The target was a bacterial DUF427 domain-containing protein.

Target sequence: MKATWNDIVLAESDDTVVVEGNHYFPPESLNKDYFKKSEHRTTCPWKGKAHYYDLVDNGNRAEDSAWYYPDPSDEASELKDHVAFYTSQVEVTE

Starting nanobody, numbered sequentially along its chain: QVQLVETGGGLVQPGGSLRLSCTASGFTSSDYFERWVRQAPGKGLEWLSGILSDGSYTTYADSVKGRFTISRDNAKNTLYLQMNSLQPDDTAVYFCAAIEFDREGPPIYRGYYEYWGQGTQVTVSS

Predicted structure:
């Protein structure tokens, strides 16, 4: 799987986990230079509290366009630090 | 009204197998996370396994990984726990539980409710 934004490969991995129709990319597969931590938070009733990234490249910015679970529930422990993207802003392809 | 009913508990010898069933009714959403939880005599609740209603995710506690298998038959609206290689430490009341939620889109959720079955006893005699 490959996540692309503004012709930039943000992440690429064969080891994504699919949950609720989203591909969760391993943290080691991220092109970290394009990710900035956001203070935005939401809560999933079974996964826990989601943290967000902004995507940033020169003058381009996509706010809160990626999320991850740094402290997931036990039931979602396999997703720890894995990153998923809003497909309205980020292209996720094979 | 959501109801969860466990069946399939009983007495089994060490090394044996059992399959637990949990028949669900009354869900109003297509989005729910179902799980198996047990309580051994004199102990707290121990989470064992979970499955997401869309089939995209299953998970296991380390204590049961490789021995227990969660599955679902959507046509029967029934959750299963296949338990193999049972040992005396597996003696407990086994509960089916579910979180039913309204999903606007992950990671955004509008609300949720939690439901529990009454439990079924599993006894592994040495």
């Amino acid at each position: 799987m490959k996540a692309t934004w503004n012709d930039i490969v943000l992440a690429e991995s064969d080891d994504t986990v699919v949950v609720e129709g989203n591909h969760y990319f391993p943290p080691e597969s991220l092109n970290k230079d394009y990710f900035k931590k956001s203070e935005h938070r939401t809560t999933c009733p079974w996964k826990g509290k989601a943290h967000y990234y902004d995507l940033v490249d020169n003058g381009n910015r996509a706010e809160d366009s990626a999320w991850y679970y740094p402290d997931p529930s036990d039931e979602a422990s396999e997703l720890k630090d894995h990153v998923a993207f809003y497909t309205s802003q980020v292209e996720v392809t094979e | 009204q959501v109801q969860l009913v466990e069946t399939g508990g009983g007495l089994v010898q060490p090394g044996g197998s059992l399959r637990l069933s949990c028949t669900a009714s009354g869900f109003t959403s297509s989005d729910y996370f179902e799980r198996w939880v047990r309580q051994a005599p004199g102990k707290g609740l121990e989470w064992l396994s979970g499955i997401l209603s869309d089939g995209s995710y299953t998970t296991y506690a380390d204590s049961v990984k490789g021995r227990f298998t969660i599955s679902r038959d959507n046509a029967k609206n029934t959750l299963y726990l296949q338990m193999n290689s049972l040992q005396p430490d597996d003696t407990a009341v086994y509960f089916c539980a579910a979180i039913e939620f309204d999903r606007e889109g992950p990671p955004i959720y509008r609300g949720y409710y939690e439901y529990w079955g009454q439990g079924t006893q599993v006894t592994v005699s040495s």

All structures and binding outcomes here were computational predictions, and none was measured.

## Candidate 1: Y109F/Y112L

We began in the binder's CDR3 loop with Y109F/Y112L, and predicted binding was reduced. Tyr109 had hydrogen-bonded to the target's Glu20 and Lys47 and rested against its Cys44 and Pro45, while Tyr112 lay on that same proline. The mutant could not be placed reliably, so we had no new contacts to tell the mutations apart. The starting sequence remained the working design.

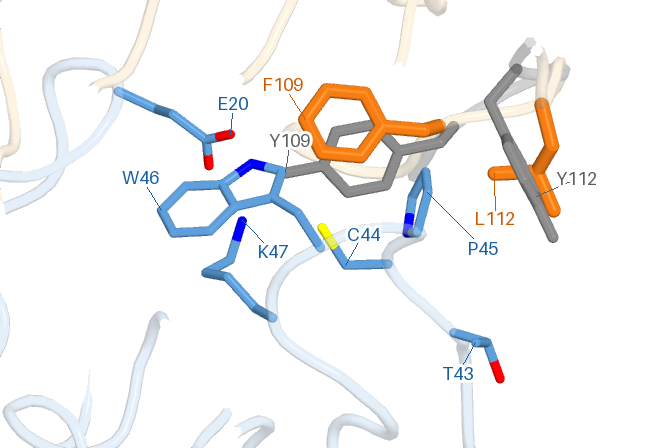
Y109F/Y112L near target Glu20, Pro45 and Lys47, with old side chains gray, new ones orange and target residues blue. Throughout, dashed lines are the polar contacts of just the one model drawn; the text counts only contacts that most of the models share.

## Candidate 2: F101H

F101H, also in CDR3, scored below the working design. Phe101 had covered the target's Pro45 and Trp46, and with histidine no convincing complex emerged. A smaller, more polar ring was probably a poorer partner for those largely nonpolar surfaces.

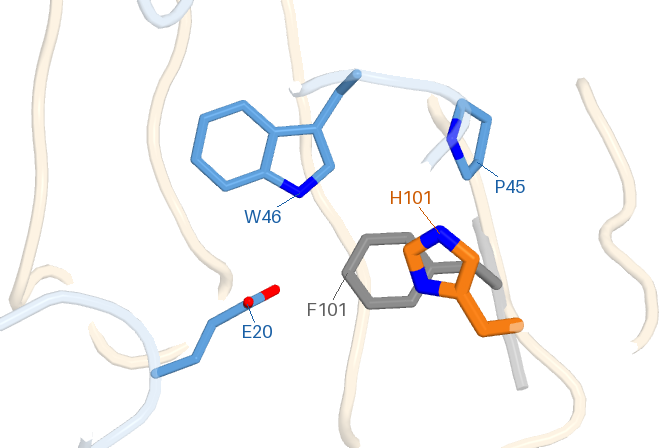
F101H beside target Glu20, Pro45 and Trp46.

## Candidate 3: F33Y/T58Q

Pairing CDR1 and CDR2 mutations in F33Y/T58Q left predicted binding unchanged. Tyr33 kept phenylalanine's packing against target Trp46 and Glu75 and added a hydrogen bond to that glutamate, as did the binder's framework Trp47. Position 58 lost its faint touch on target Glu78. Meanwhile, the binder's Ser56 and Tyr57 lost hydrogen bonds to the target backbone, so gains and losses may have cancelled. Neither mutation was kept.

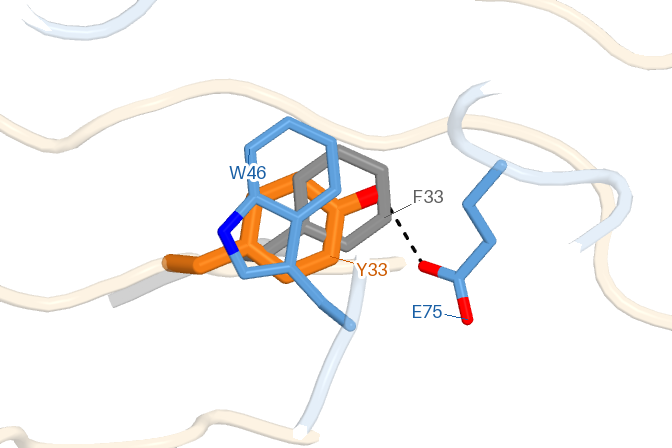
F33Y with target Trp46 and Glu75.

## Candidate 4: D54N

With D54N in CDR2, the candidate scored about level with the working design and was set aside. Asp54 had only grazed target Glu20 and Gly21, and asparagine made no lasting contact. Removing a negative charge near a glutamate can relieve repulsion, but this position seemed too peripheral to matter.

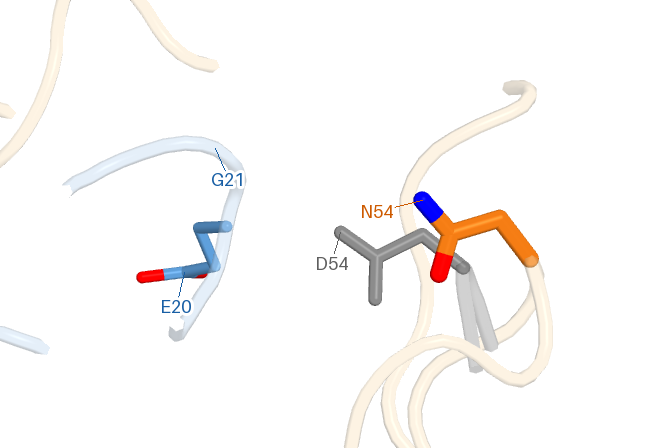
D54N near target Glu20 and Gly21.

## Candidate 5: S56D

S56D, in the same loop, made no appreciable difference to predicted binding and was not retained. Serine's hydrogen bond to the backbone of target Glu20 gave way to a glancing contact between aspartate and target Val18. That bond apparently contributed little, perhaps because water could satisfy the same groups.

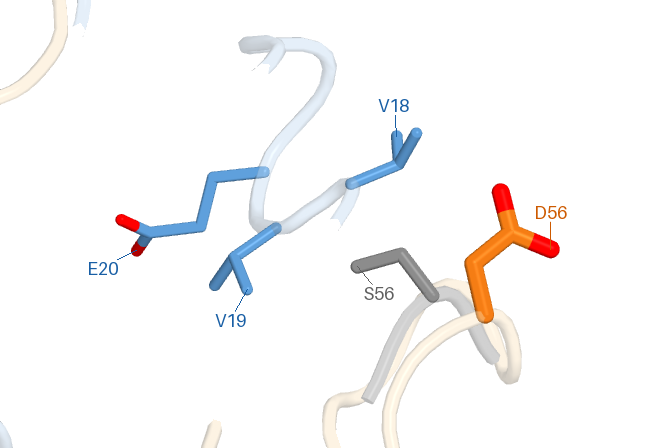
S56D alongside target Val18, Val19 and Glu20.

## Candidate 6: Y57V

Next came Y57V in CDR2, which reduced predicted binding. Tyr57 had spread across the target's Val17, Val19 and Trp46 while hydrogen-bonding to its Glu78 and the backbone of its Glu75. The valine mutant had no dependable bound arrangement. Presumably this short side chain could replace neither the ring's reach nor its polar tip.

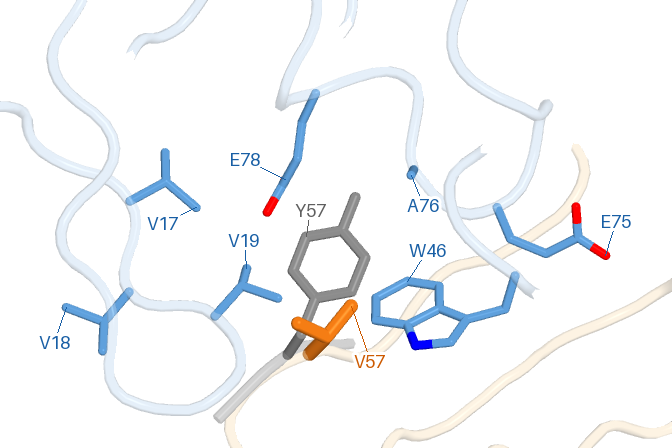
Y57V among target Val17, Val19, Trp46, Glu75 and Glu78.

## Candidate 7: S56M/T59Y

Predicted binding held steady with the CDR2 pair S56M/T59Y. The binder's Ser56 and Thr59 had hydrogen-bonded to the target backbone at Glu20 and Glu75, respectively. Met56 merely brushed target Val18, while Tyr59 lay against target Asp74 and Glu75, which the binder's Trp47 no longer covered. One aromatic ring seemed to have taken over from another, and the working design stayed as it was.

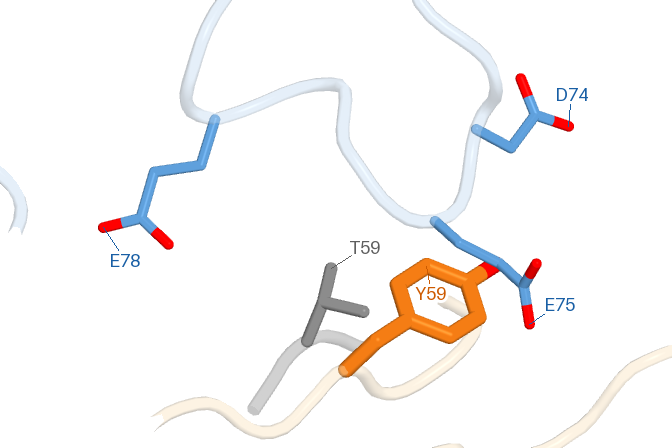
T59Y with target Asp74, Glu75 and Glu78.

## Candidate 8: P107V/I108V

Back in CDR3, P107V/I108V improved predicted binding and became the working design. Pro107 had sat against target Tyr52, Trp67 and Tyr86; valine kept the contacts with Trp67 and Tyr86. Position 108 only skimmed target Thr42 and Tyr86, before and after.

The gains appeared next door, where the binder's Pro106 now packed against target Tyr86 and used its backbone to hydrogen-bond to target Asn22. Proline restricts backbone geometry, so replacing it may have let the loop settle differently, although the mutations were not tested separately.

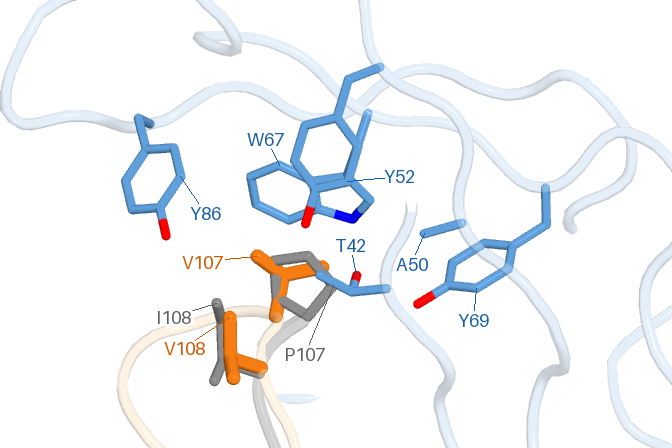
P107V/I108V near target Thr42, Tyr52, Trp67 and Tyr86.

## Candidate 9: F33W/F101Y

F33W/F101Y, spanning CDR1 and CDR3, scored above the working design, and both mutations were carried forward. Trp33 preserved the packing on target Trp46 and Glu75 and added a hydrogen bond to Glu75. Tyr101 stayed on target Pro45 and Trp46 while gaining hydrogen bonds to target Glu20 and Trp46.

Each position thus kept an aromatic face and acquired a donor suited to a nearby glutamate. Together, these changes plausibly outweighed the bonds to the target backbone lost by binder Ser56 and Tyr57.

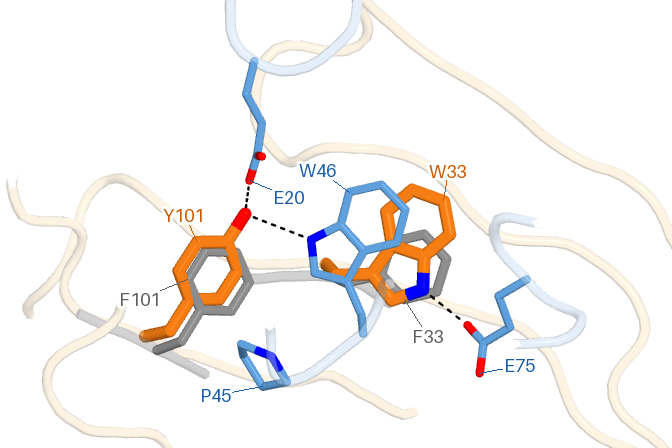
F33W/F101Y with target Glu20, Pro45, Trp46 and Glu75.

## Candidate 10: W33F/V107P

Restoring two starting residues with W33F/V107P sharply reduced predicted binding. Phe33 kept its packing but could not hydrogen-bond to target Glu75. Pro107 met the same target aromatics as valine, which by now included Tyr52. Elsewhere, hydrogen bonds disappeared from binder Pro106 to target Asn22 and from binder Tyr57 to target Glu78. The cost may have come from these polar losses together, and could not be assigned to either mutation alone.

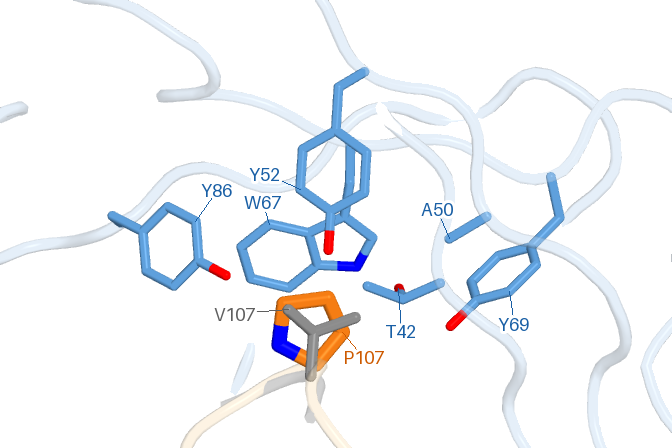
V107P against target Tyr52, Trp67 and Tyr86.

## Candidate 11: Y109S

The CDR3 mutation Y109S left predicted binding essentially unchanged. Serine gave up tyrosine's hydrogen bonds to target Glu20 and Lys47 and its packing on target Cys44 and Pro45, with nothing stable in return. Even the bond from binder Pro106 to target Asn22 vanished. The contacts did not explain this tolerance, a reminder that a well-connected residue need not be essential. The working design kept Tyr109.

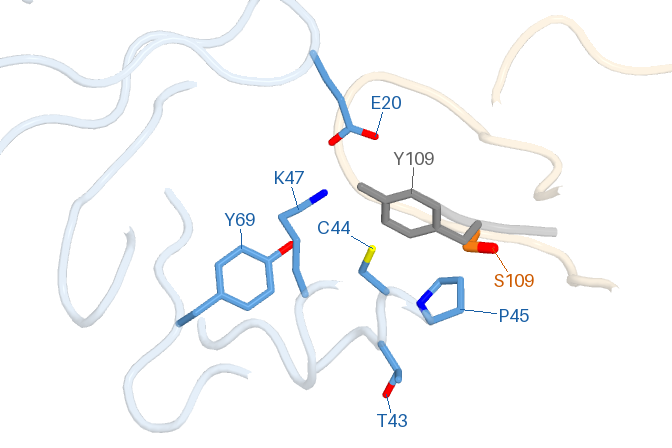
Y109S near target Glu20, Cys44, Pro45 and Lys47.

## Candidate 12: W33V/L52N

The candidate carrying W33V/L52N, in CDR1 and CDR2, scored below the working design. Val33 still reached target Trp46 but lost tryptophan's hold on Glu75. Leu52 had nestled against target Glu20 and Trp46, whereas asparagine only grazed target Val18. Both mutations removed nonpolar surface around the target's tryptophan, which offered a likely explanation without telling us which mattered more.

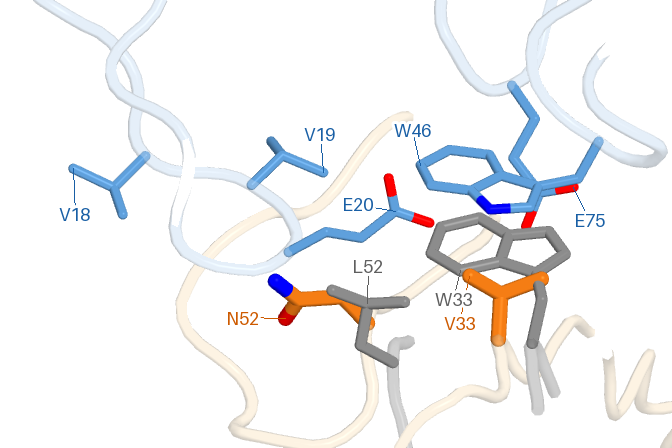
W33V/L52N with target Val18, Glu20, Trp46 and Glu75.

## Candidate 13: R103E/V107P

R103E/V107P, both in CDR3, reduced predicted binding. In the working design, Arg103 lay against target Glu20 and hydrogen-bonded to its backbone. Glu103 made no persistent contact, possibly because the like charges repelled. Pro107 retained valine's aromatic partners and even reached target Ala50, but the binder's Pro106 lost its contacts with target Asn22 and Trp67. Either mutation could have contributed.

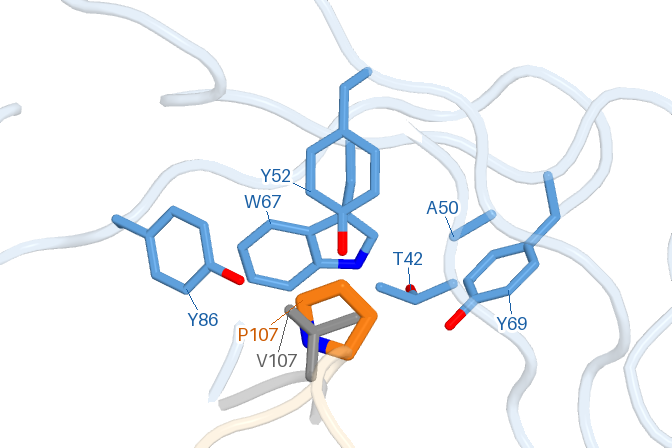
V107P beside target Ala50, Tyr52, Trp67 and Tyr86.

## Candidate 14: R103L

With R103L alone, predicted binding improved, and leucine entered the working design. Leu103 continued to pack against target Glu20 but gave up arginine's hydrogen bond to its backbone. You might have expected a positive charge to suit a glutamate, yet the arginine had shown no salt bridge. Perhaps leucine supplied the useful packing without the cost of immobilizing and partly dehydrating a long, charged side chain.

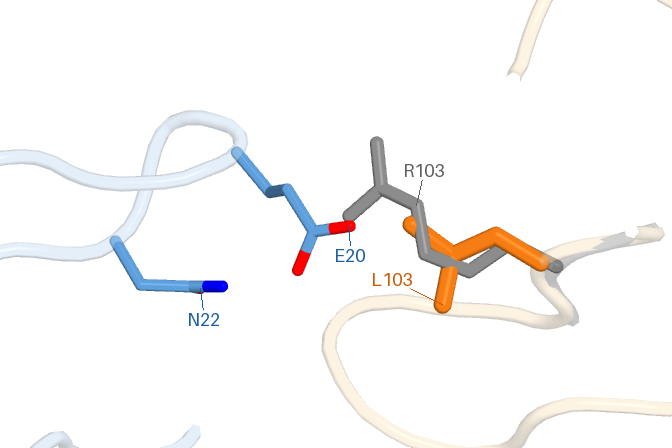
R103L next to target Glu20 and Asn22.

## Candidate 15: S56R/I99L

S56R/I99L, in CDR2 and CDR3, scored far below the working design. Neither serine nor arginine at position 56 engaged the target consistently. Ile99 had touched target Pro45 and Trp46, but leucine reached only the proline. The binder's Tyr57, Leu103 and Val107 also lost contacts with target Glu78, Glu20 and Tyr86, respectively. Different branching at position 99 may have disturbed the wider fit, though an effect of the arginine could not be excluded.

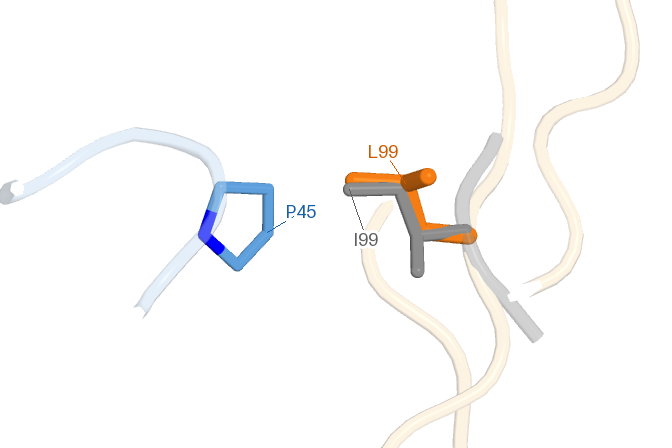
I99L at target Pro45, with the old binder superimposed on the new pose.

## Candidate 16: Y109N/Y112F

Predicted binding was reduced by the CDR3 pair Y109N/Y112F. Asn109 lost the tyrosine's contacts, including those to target Glu20 and Lys47, while Phe112 stayed on target Pro45. Nearby, binder Val107 traded target Tyr86 for Thr42, and binder Pro106 lost its bond to target Asn22. Since serine had been tolerated at 109, the hydroxyl of Tyr112 may have mattered, but asparagine could have had a cost of its own.

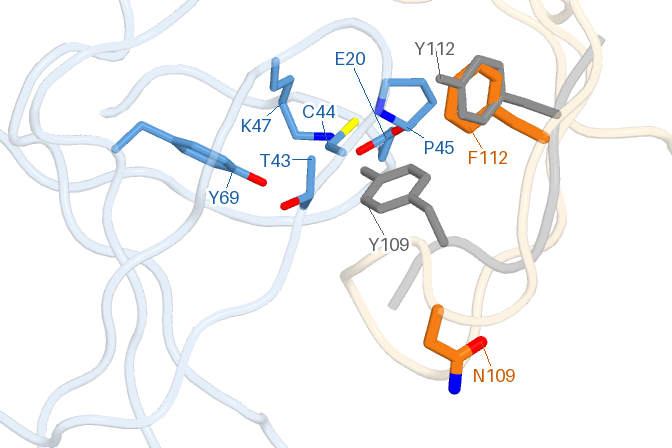
Y109N/Y112F near target Glu20, Cys44, Pro45 and Lys47.

## Candidate 17: W33Y/V107P

W33Y/V107P, in CDR1 and CDR3, greatly reduced predicted binding. Locally, little changed: Tyr33 reproduced tryptophan's packing and its hydrogen bond to target Glu75, and Pro107 kept valine's partners. However, binder Pro106 lost its contacts with target Asn22 and Tyr86, and binder Leu103 came off target Glu20. That pattern suggested a shifted CDR3, although the smaller ring at 33 might also have played a part.

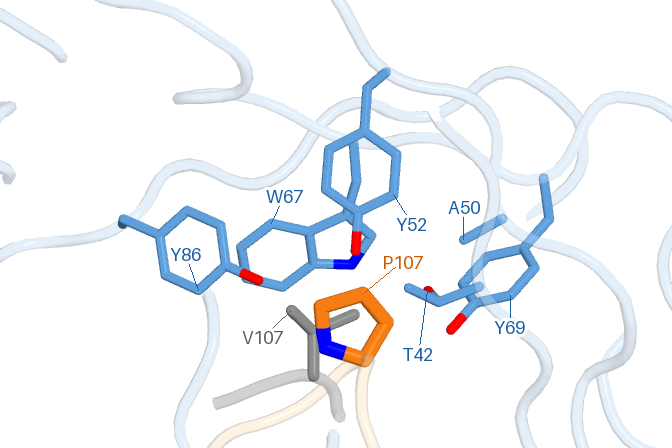
V107P with target Tyr52, Trp67 and Tyr86.

## Candidate 18: Y101F/V107P

The CDR3 reversions Y101F/V107P put the candidate far below the working design. Phe101 still covered target Pro45 and Trp46 but, lacking the hydroxyl, lost the hydrogen bonds to target Glu20 and Trp46. Pro107 no longer reached target Tyr52, and binder Pro106 and Leu103 lost contacts as well. Every return to Pro107 had scored lower, which implicated the proline, though it always came with another mutation.

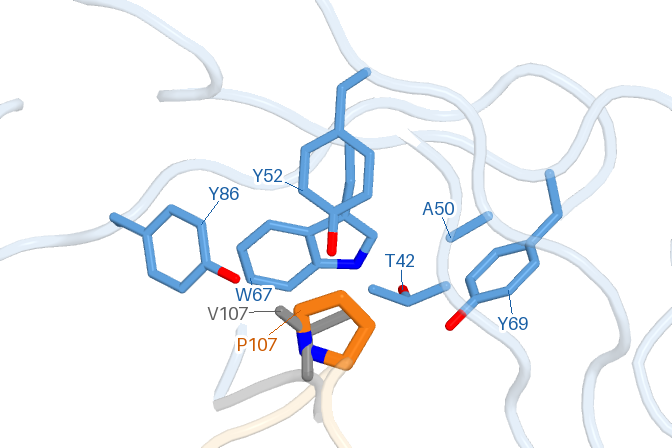
V107P among target Tyr52, Trp67, Tyr69 and Tyr86.

## The overall design and the target's preferences

The best design was candidate 14, carrying F33W/F101Y/R103L/P107V/I108V. Its predicted binding was greatly improved over the start, and its interface was modelled with confidence.

Final sequence: QVQLVETGGGLVQPGGSLRLSCTASGFTSSDYWERWVRQAPGKGLEWLSGILSDGSYTTYADSVKGRFTISRDNAKNTLYLQMNSLQPDDTAVYFCAAIEYDLEGPVVYRGYYEYWGQGTQVTVSS

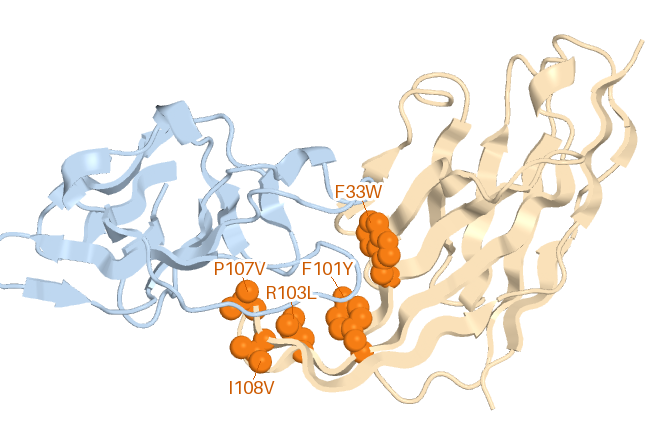
The whole final complex, with the target pale blue, the binder pale orange and side chains that differ from the start as orange spheres.

So what did this target want? The predictions favored nonpolar cover for its Pro45 and Trp46, combined with hydrogen-bond donors for its Glu20, Glu75 and Glu78. The binder's Trp33, Tyr57 and Tyr101 offered both, with Leu52, Ile99 and Tyr112 filling out the packing. Target Glu75 also met binder Trp47 and Thr59 and formed a salt bridge with binder Arg35, which was never varied.

Along CDR3, the predictions favored leucine over arginine at 103. They also favored valines at 107 and 108, with Pro106 and Val107 lying on the target's Trp67 and Tyr86. Binder positions 54, 56, 58 and 59 accepted some changes without benefit, as did 109 with serine.

The clearest things to avoid in the binder were valine at 57 and histidine at 101. Paired mutations also argued, less directly, against proline at 107, a small residue at 33, a polar one at 52, leucine at 99 and replacing Tyr112. Above all, the predictions favored keeping the aromatic cover around target Trp46 while giving those rings polar groups that reached the neighboring glutamates.